The target is the thiamine biosynthesis protein ThiS from Actinomycetota.

Target sequence: MIVVVNERRVEVEEQTTVAALLQSLGFPDRGIAVALDLAVLPRSDWATELSEGDRLEVVTAVQGG

Starting antibody Fv, with heavy (HC) and light (LC) chains each numbered sequentially: VH: EVQLVQSGAEVKKPGASVKVSCKASGYTFTSFGIHWVRQAPGQGLEWIGYISIRLGKTTYARKFQGRVTMTADTSTSTVYMELSSLRSEDTAVYYCARTYAKSYTAIEYWGQGTLVTVSS VL: DVQVTQSPSSLSASVGDRVTITCRSSQSSGLGFYPRSASWYLHKPGKAPQLLIYEASNRLSGVPDRFSGSGSGTDFTLTISSLQPEDFATYYCQQIRFVIWTFGQGTKVEIK

Every structure here is predicted, and every verdict on binding comes from scoring the modelled interface rather than from measurement.

Q: In CDR-H2, HC Tyr50 hydrogen-bonds to the side chain and backbone of target Asp37 and rests against Asp37 and Leu38. LC Arg36, in CDR-L1, has no steady partner. How does HC p.Tyr50Gln with LC p.Arg36Asn fare?

A: The pair is inferior by the score, so the starting design remains the incumbent, the best so far. No reliable pose emerges. Glutamine may be a poor substitute for the ring, but this trial cannot separate the mutations.

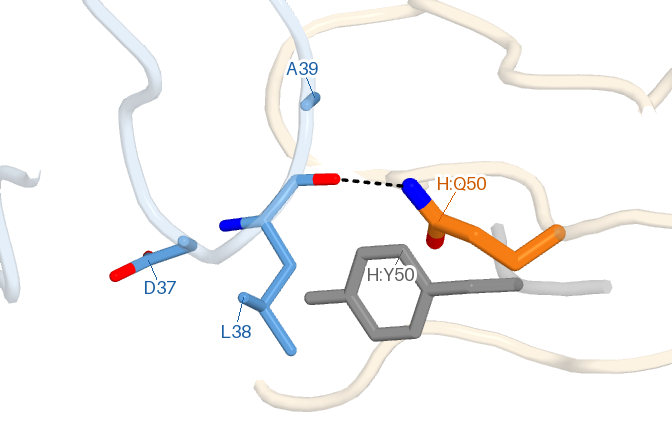
HC p.Tyr50Gln near target Asp37, Leu38 and Ala39, with the old side chain gray, the new one orange and target residues blue. The close-ups each come from a single predicted structure, whose polar contacts are dashed; some don't hold up in repeat predictions, and the text doesn't count them.

Q: What if HC p.Tyr50Leu alone replaces the tyrosine that holds target loop residues Asp37 and Leu38?

A: The calculation disfavors it. Leucine still meets Leu38, but the hydrogen bonds to Asp37 vanish, including one from HC Ser52. New contacts, from HC Thr59 and LC Trp101 to target Leu38 and from LC Phe33 to target Val58, apparently fail to compensate.

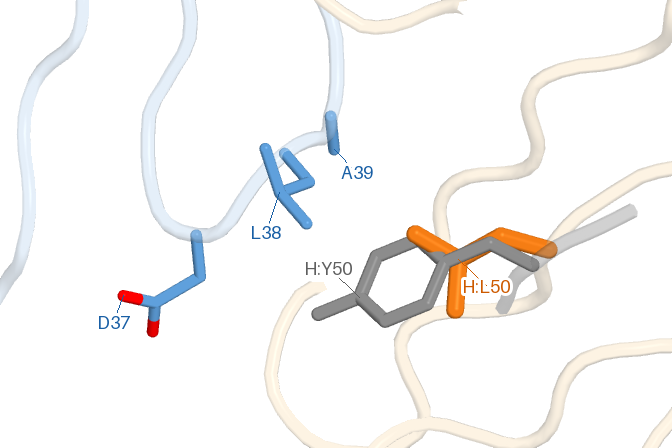
HC p.Tyr50Leu beside target Asp37, Leu38 and Ala39.

Q: HC Arg54, in CDR-H2, forms a salt bridge with target Asp54. What does HC p.Arg54Phe do?

A: It is predicted to diminish binding greatly. The variant cannot be placed with confidence, but a likely cause is that an uncharged ring offers the aspartate no ionic partner.

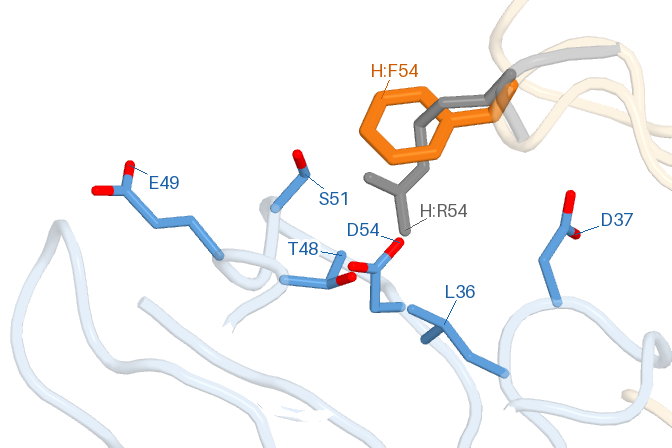
HC p.Arg54Phe laid onto the earlier design's pose, near target Leu36, Asp37, Glu49 and Asp54.

Q: HC Lys57, also in CDR-H2, lies against target Ala39 and pairs with Asp45, while HC Tyr50 holds target Asp37 and Leu38. What follows from HC p.Tyr50Asn plus HC p.Lys57Gly?

A: This combination is far inferior by the score, and its pose is uncertain. Losing a ring and a positive charge probably removes two attachments at once, and glycine may also loosen the loop.

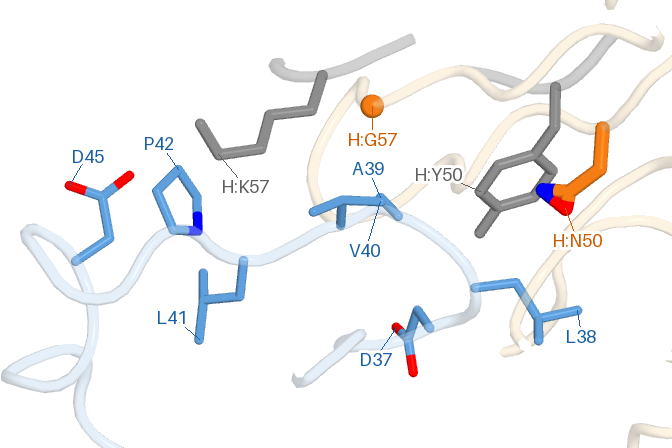
HC p.Tyr50Asn and HC p.Lys57Gly with target Asp37 through Pro42 and Asp45.

Q: HC p.Tyr50Glu and HC p.Arg54Tyr alter the partners of target Asp37 and Asp54, respectively. How do they compare with the incumbent?

A: Together they are strongly disfavored by the calculation, with no dependable pose. Glutamate would plausibly repel Asp37, and tyrosine cannot form a salt bridge, though each mutation's share is unknown.

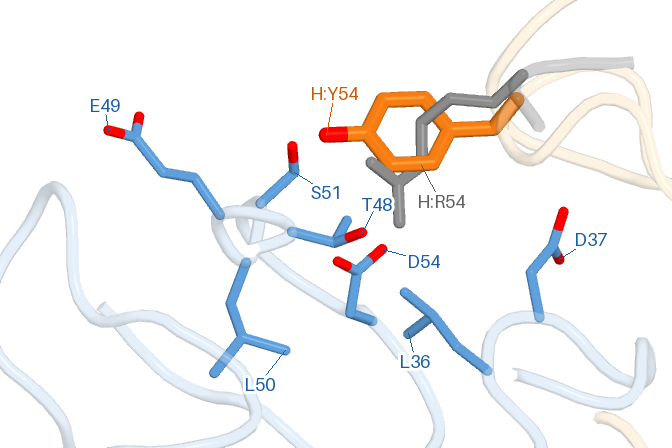
HC p.Arg54Tyr laid onto the earlier design's pose, near target Leu36, Asp37, Glu49 and Asp54.

Q: LC Val99, in CDR-L3, nestles against target Leu38 and Val40. What is the effect of LC p.Val99Thr?

A: The mutation is predicted to diminish binding. Threonine keeps the Leu38 contact but loses Val40. It resembles valine in shape, so the likely problem is a hydroxyl replacing a methyl on a hydrophobic patch.

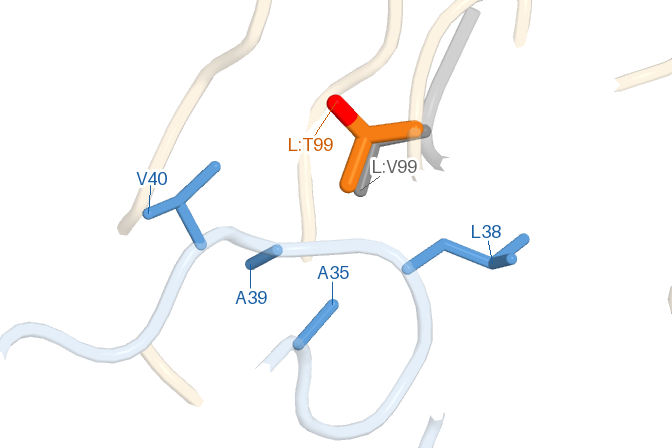
LC p.Val99Thr among target Ala35, Leu38, Ala39 and Val40.

Q: How does HC p.Tyr50Asn perform alone, in place of the ring that contacts target Asp37 and Leu38?

A: It is inferior by the score and yields no trustworthy pose. Asparagine is probably too short to reproduce tyrosine's contacts. The drop is smaller than when HC p.Lys57Gly accompanies it, suggesting that the glycine carries its own cost.

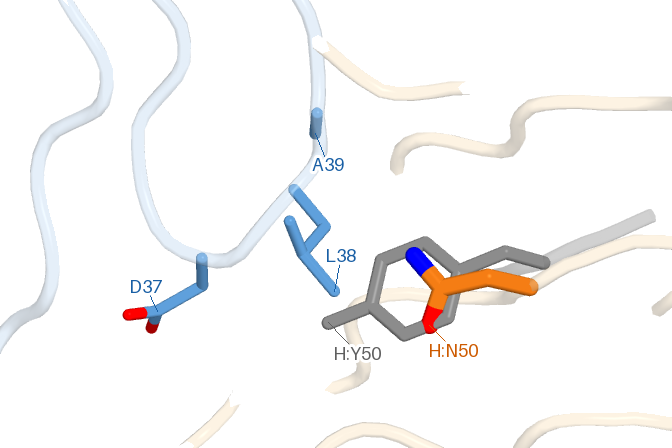
HC p.Tyr50Asn beside target Asp37, Leu38 and Ala39.

Q: HC Leu55, in CDR-H2, leans on Leu36 in a target strand. What comes of HC p.Leu55Asp?

A: The calculation disfavors it heavily and settles on no clear arrangement. Aspartate presumably sacrifices hydrophobic contact while bringing negative charge close to target Asp37.

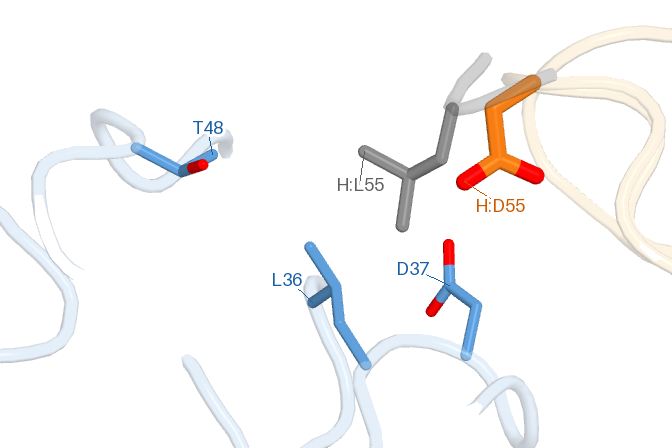
HC p.Leu55Asp with target Leu36, Asp37 and Thr48.

Q: HC Lys57 touches target Ala39 and forms a salt bridge with Asp45. How does HC p.Lys57Phe fare?

A: It is predicted to diminish binding. The pose is too uncertain to show new contacts, but phenylalanine, like glycine before it, lacks the charge to pair with Asp45, which may explain the result.

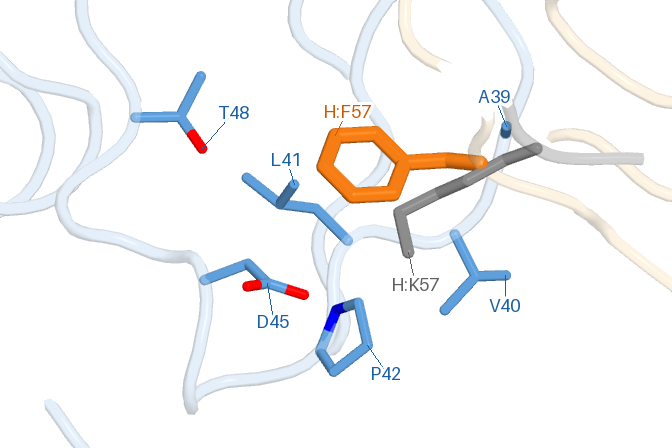
HC p.Lys57Phe near target Ala39 through Pro42, Asp45 and Thr48.

Q: HC p.Tyr50Val puts a small, branched side chain where tyrosine engages target Asp37 and Leu38. What is the verdict?

A: Valine is disfavored by the calculation, and the starting design is still the incumbent. The new residue only grazes Leu38. Taken together, the replacements suggest that this site needs both tyrosine's reach and its hydroxyl.

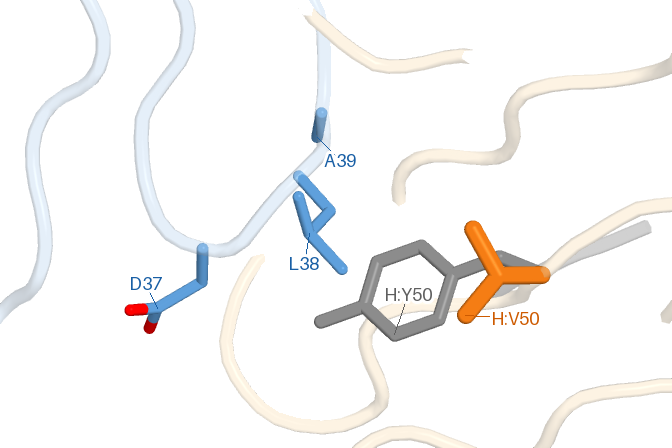
HC p.Tyr50Val beside target Asp37, Leu38 and Ala39.

Q: LC Gly32, in CDR-L1, makes a backbone-to-backbone hydrogen bond with Thr60 in a target strand. What does LC p.Gly32Asn do?

A: It is superior by the score and joins the incumbent. Asparagine both hydrogen-bonds to Thr60 and rests against it. Elsewhere, HC Thr59 bonds to the backbone of target Leu38, while HC Tyr104 gains contact with target Val4 and a bond to the Glu7 backbone. The benefit may come from the added side chain, a subtle reseating of the antibody, or both.

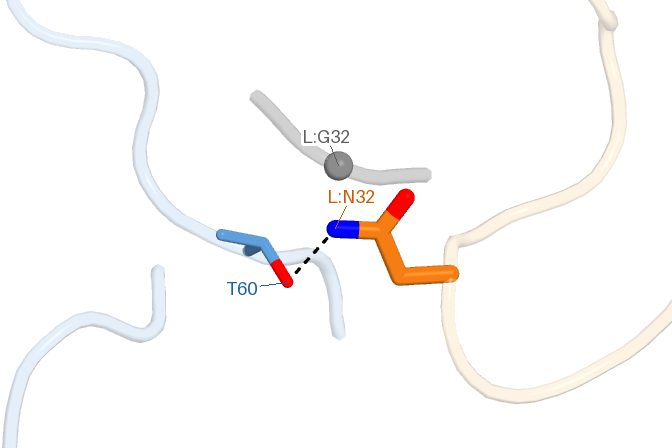
LC p.Gly32Asn at target Thr60, with the old binder laid onto the new pose.

Q: HC Leu55 contacts target Leu36, whereas HC Glu108, in CDR-H3, has no consistent target contact. What happens with HC p.Leu55Phe and HC p.Glu108Leu?

A: The pair is predicted to boost binding, and both are carried forward. HC Phe55 spreads across target Leu36, Asp37 and Ala39, while HC Leu108 finds no steady partner. Hydrogen bonds appear from HC Lys57 to the target Val40 backbone, and from HC Thr105 and the LC Ser37 backbone to target Glu7. The HC Thr59 bond is lost, as is LC Phe33's contact with target Val58. The ring's wider coverage is a plausible reason, but an indirect effect of HC Leu108 cannot be excluded.

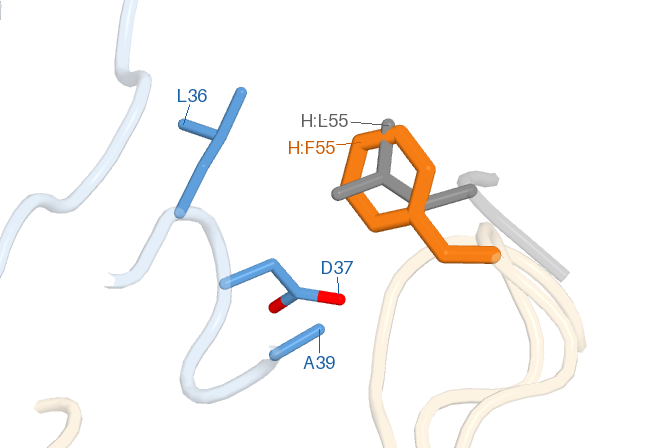
HC p.Leu55Phe with target Leu36, Asp37 and Ala39.

Q: LC Trp101, in CDR-L3, sits against target Leu38. How does LC p.Trp101Phe compare?

A: The calculation favors it, making this variant the incumbent. Phenylalanine keeps the Leu38 contact, LC Phe33 regains target Val58, and LC Glu55 no longer presses on target Glu7. A smaller ring may fit more comfortably, although the local contact alone does not explain the gain.

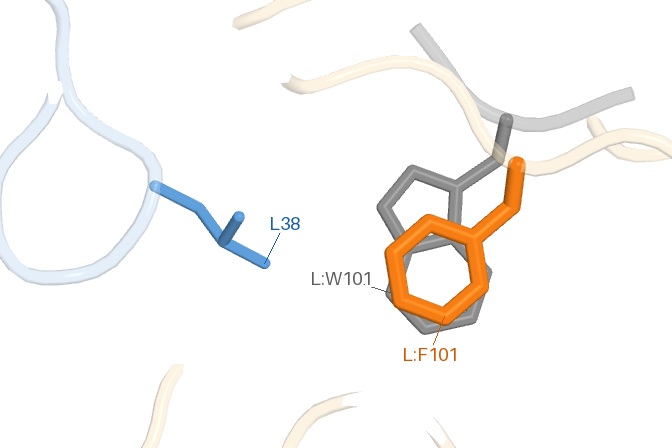
LC p.Trp101Phe beside target Leu38.

Q: In the incumbent, LC Arg36 now lies against target Asn6 and Glu7 and forms salt bridges with Glu7 and Glu57. What follows from LC p.Arg36Ser?

A: The variant is far inferior by the score. Serine makes no lasting contact, HC Tyr50 and HC Ser52 lose hydrogen bonds to target Asp37, and HC Ser31 loses one to target Arg55. HC Arg54 gains a salt bridge to Asp37 and HC Lys102 a backbone bond to Arg55, but these seemingly cannot replace a positive charge between two glutamates.

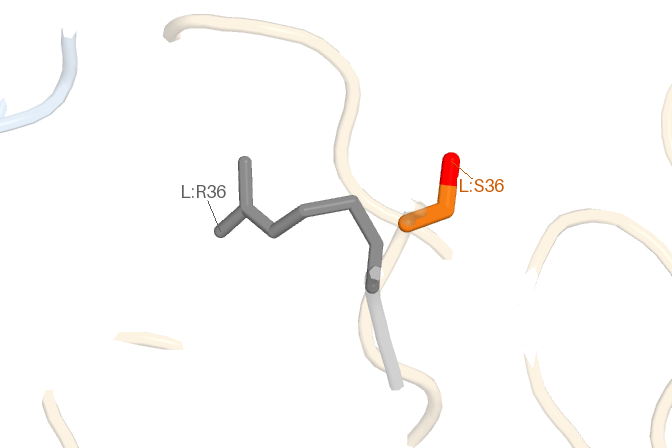
LC p.Arg36Ser, with the old binder laid onto the new pose and no target residue near enough to draw.

Q: HC Thr99, in CDR-H3, has no regular contact with the target. What is the effect of HC p.Thr99Asn?

A: It is predicted to diminish binding. Asparagine just brushes target Leu38. Salt bridges form from HC Arg54 to target Asp37 and from HC Lys57 to target Asp45, yet HC Ser31, Tyr50 and Ser52 lose the same hydrogen bonds as in the previous trial. The mutation may disturb how the neighboring loops sit.

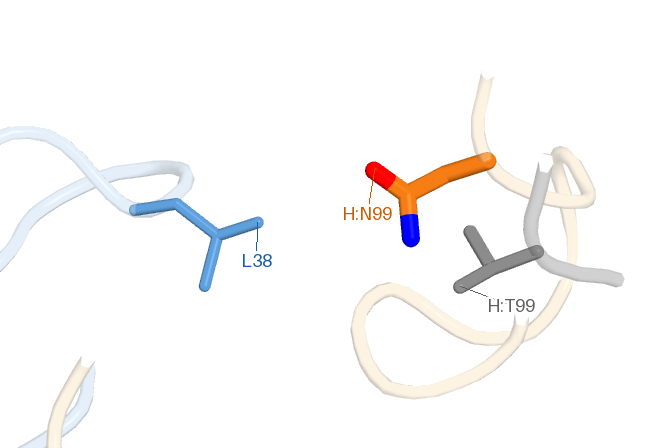
HC p.Thr99Asn near target Leu38.

Q: LC Arg36 engages target Asn6, Glu7 and Glu57, and LC Val99 touches target Leu38. How do LC p.Arg36Ser and LC p.Val99Thr fare together?

A: They are strongly disfavored by the calculation, and the incumbent stands. Serine scarcely reaches Glu7, while threonine retains Leu38. HC Ser31 and HC Tyr50 lose hydrogen bonds to target Arg55 and Asp37, and HC Tyr104 leaves target Val4. The missing salt bridges probably dominate, since the serine alone also causes a large drop.

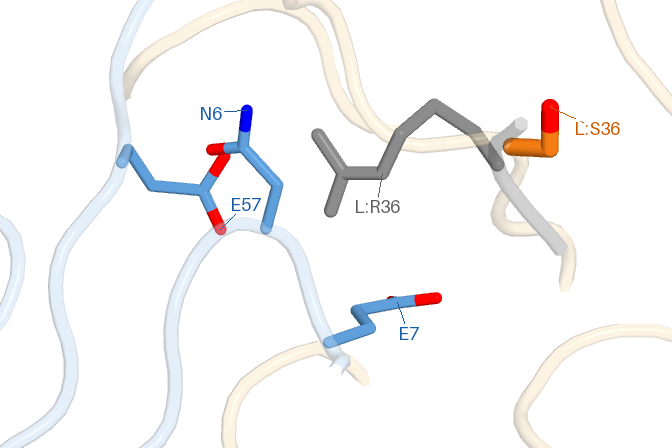
LC p.Arg36Ser with target Asn6, Glu7 and Glu57.

The best design overall carries LC p.Gly32Asn, HC p.Leu55Phe, HC p.Glu108Leu and LC p.Trp101Phe. It is far superior to the start by the score, and its interface is predicted with confidence.

Final sequence: VH: EVQLVQSGAEVKKPGASVKVSCKASGYTFTSFGIHWVRQAPGQGLEWIGYISIRFGKTTYARKFQGRVTMTADTSTSTVYMELSSLRSEDTAVYYCARTYAKSYTAILYWGQGTLVTVSS VL: DVQVTQSPSSLSASVGDRVTITCRSSQSSGLNFYPRSASWYLHKPGKAPQLLIYEASNRLSGVPDRFSGSGSGTDFTLTISSLQPEDFATYYCQQIRFVIFTFGQGTKVEIK

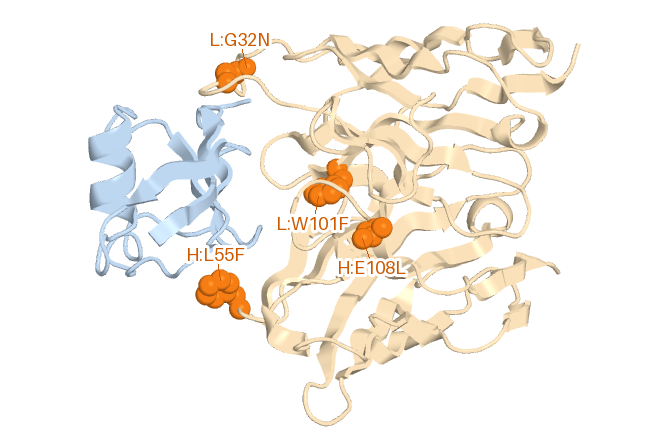
The whole final complex, with the target pale blue, the binder pale orange and side chains that differ from the start as orange spheres.

The predictions favor a binder that complements the acidic residues of ThiS. That means arginine at LC 36 for target Glu7 and Glu57, arginine at HC 54 for target Asp54, and HC Tyr50 and Ser52 hydrogen-bonding to target Asp37. Lysine is preferred at HC 57, although its salt bridge is absent from the final model.

They also favor hydrophobic cover around target Leu36 through Val40: valine at LC 99, phenylalanine at LC 101, and phenylalanine at HC 55, tested only alongside HC Leu108. Asparagine is preferred to glycine at LC 32, though its contact with target Thr60 does not persist. The aromatic HC Tyr104 and LC Phe33, Tyr34 and Phe98 make broad modelled contacts, but no trial tests them.

By these predictions, the things to avoid are removing the positive charges, shortening HC Tyr50, placing acids near target Asp37, making hydrophobic contacts polar, and assuming that a residue without target contacts, such as HC Thr99, is free to change.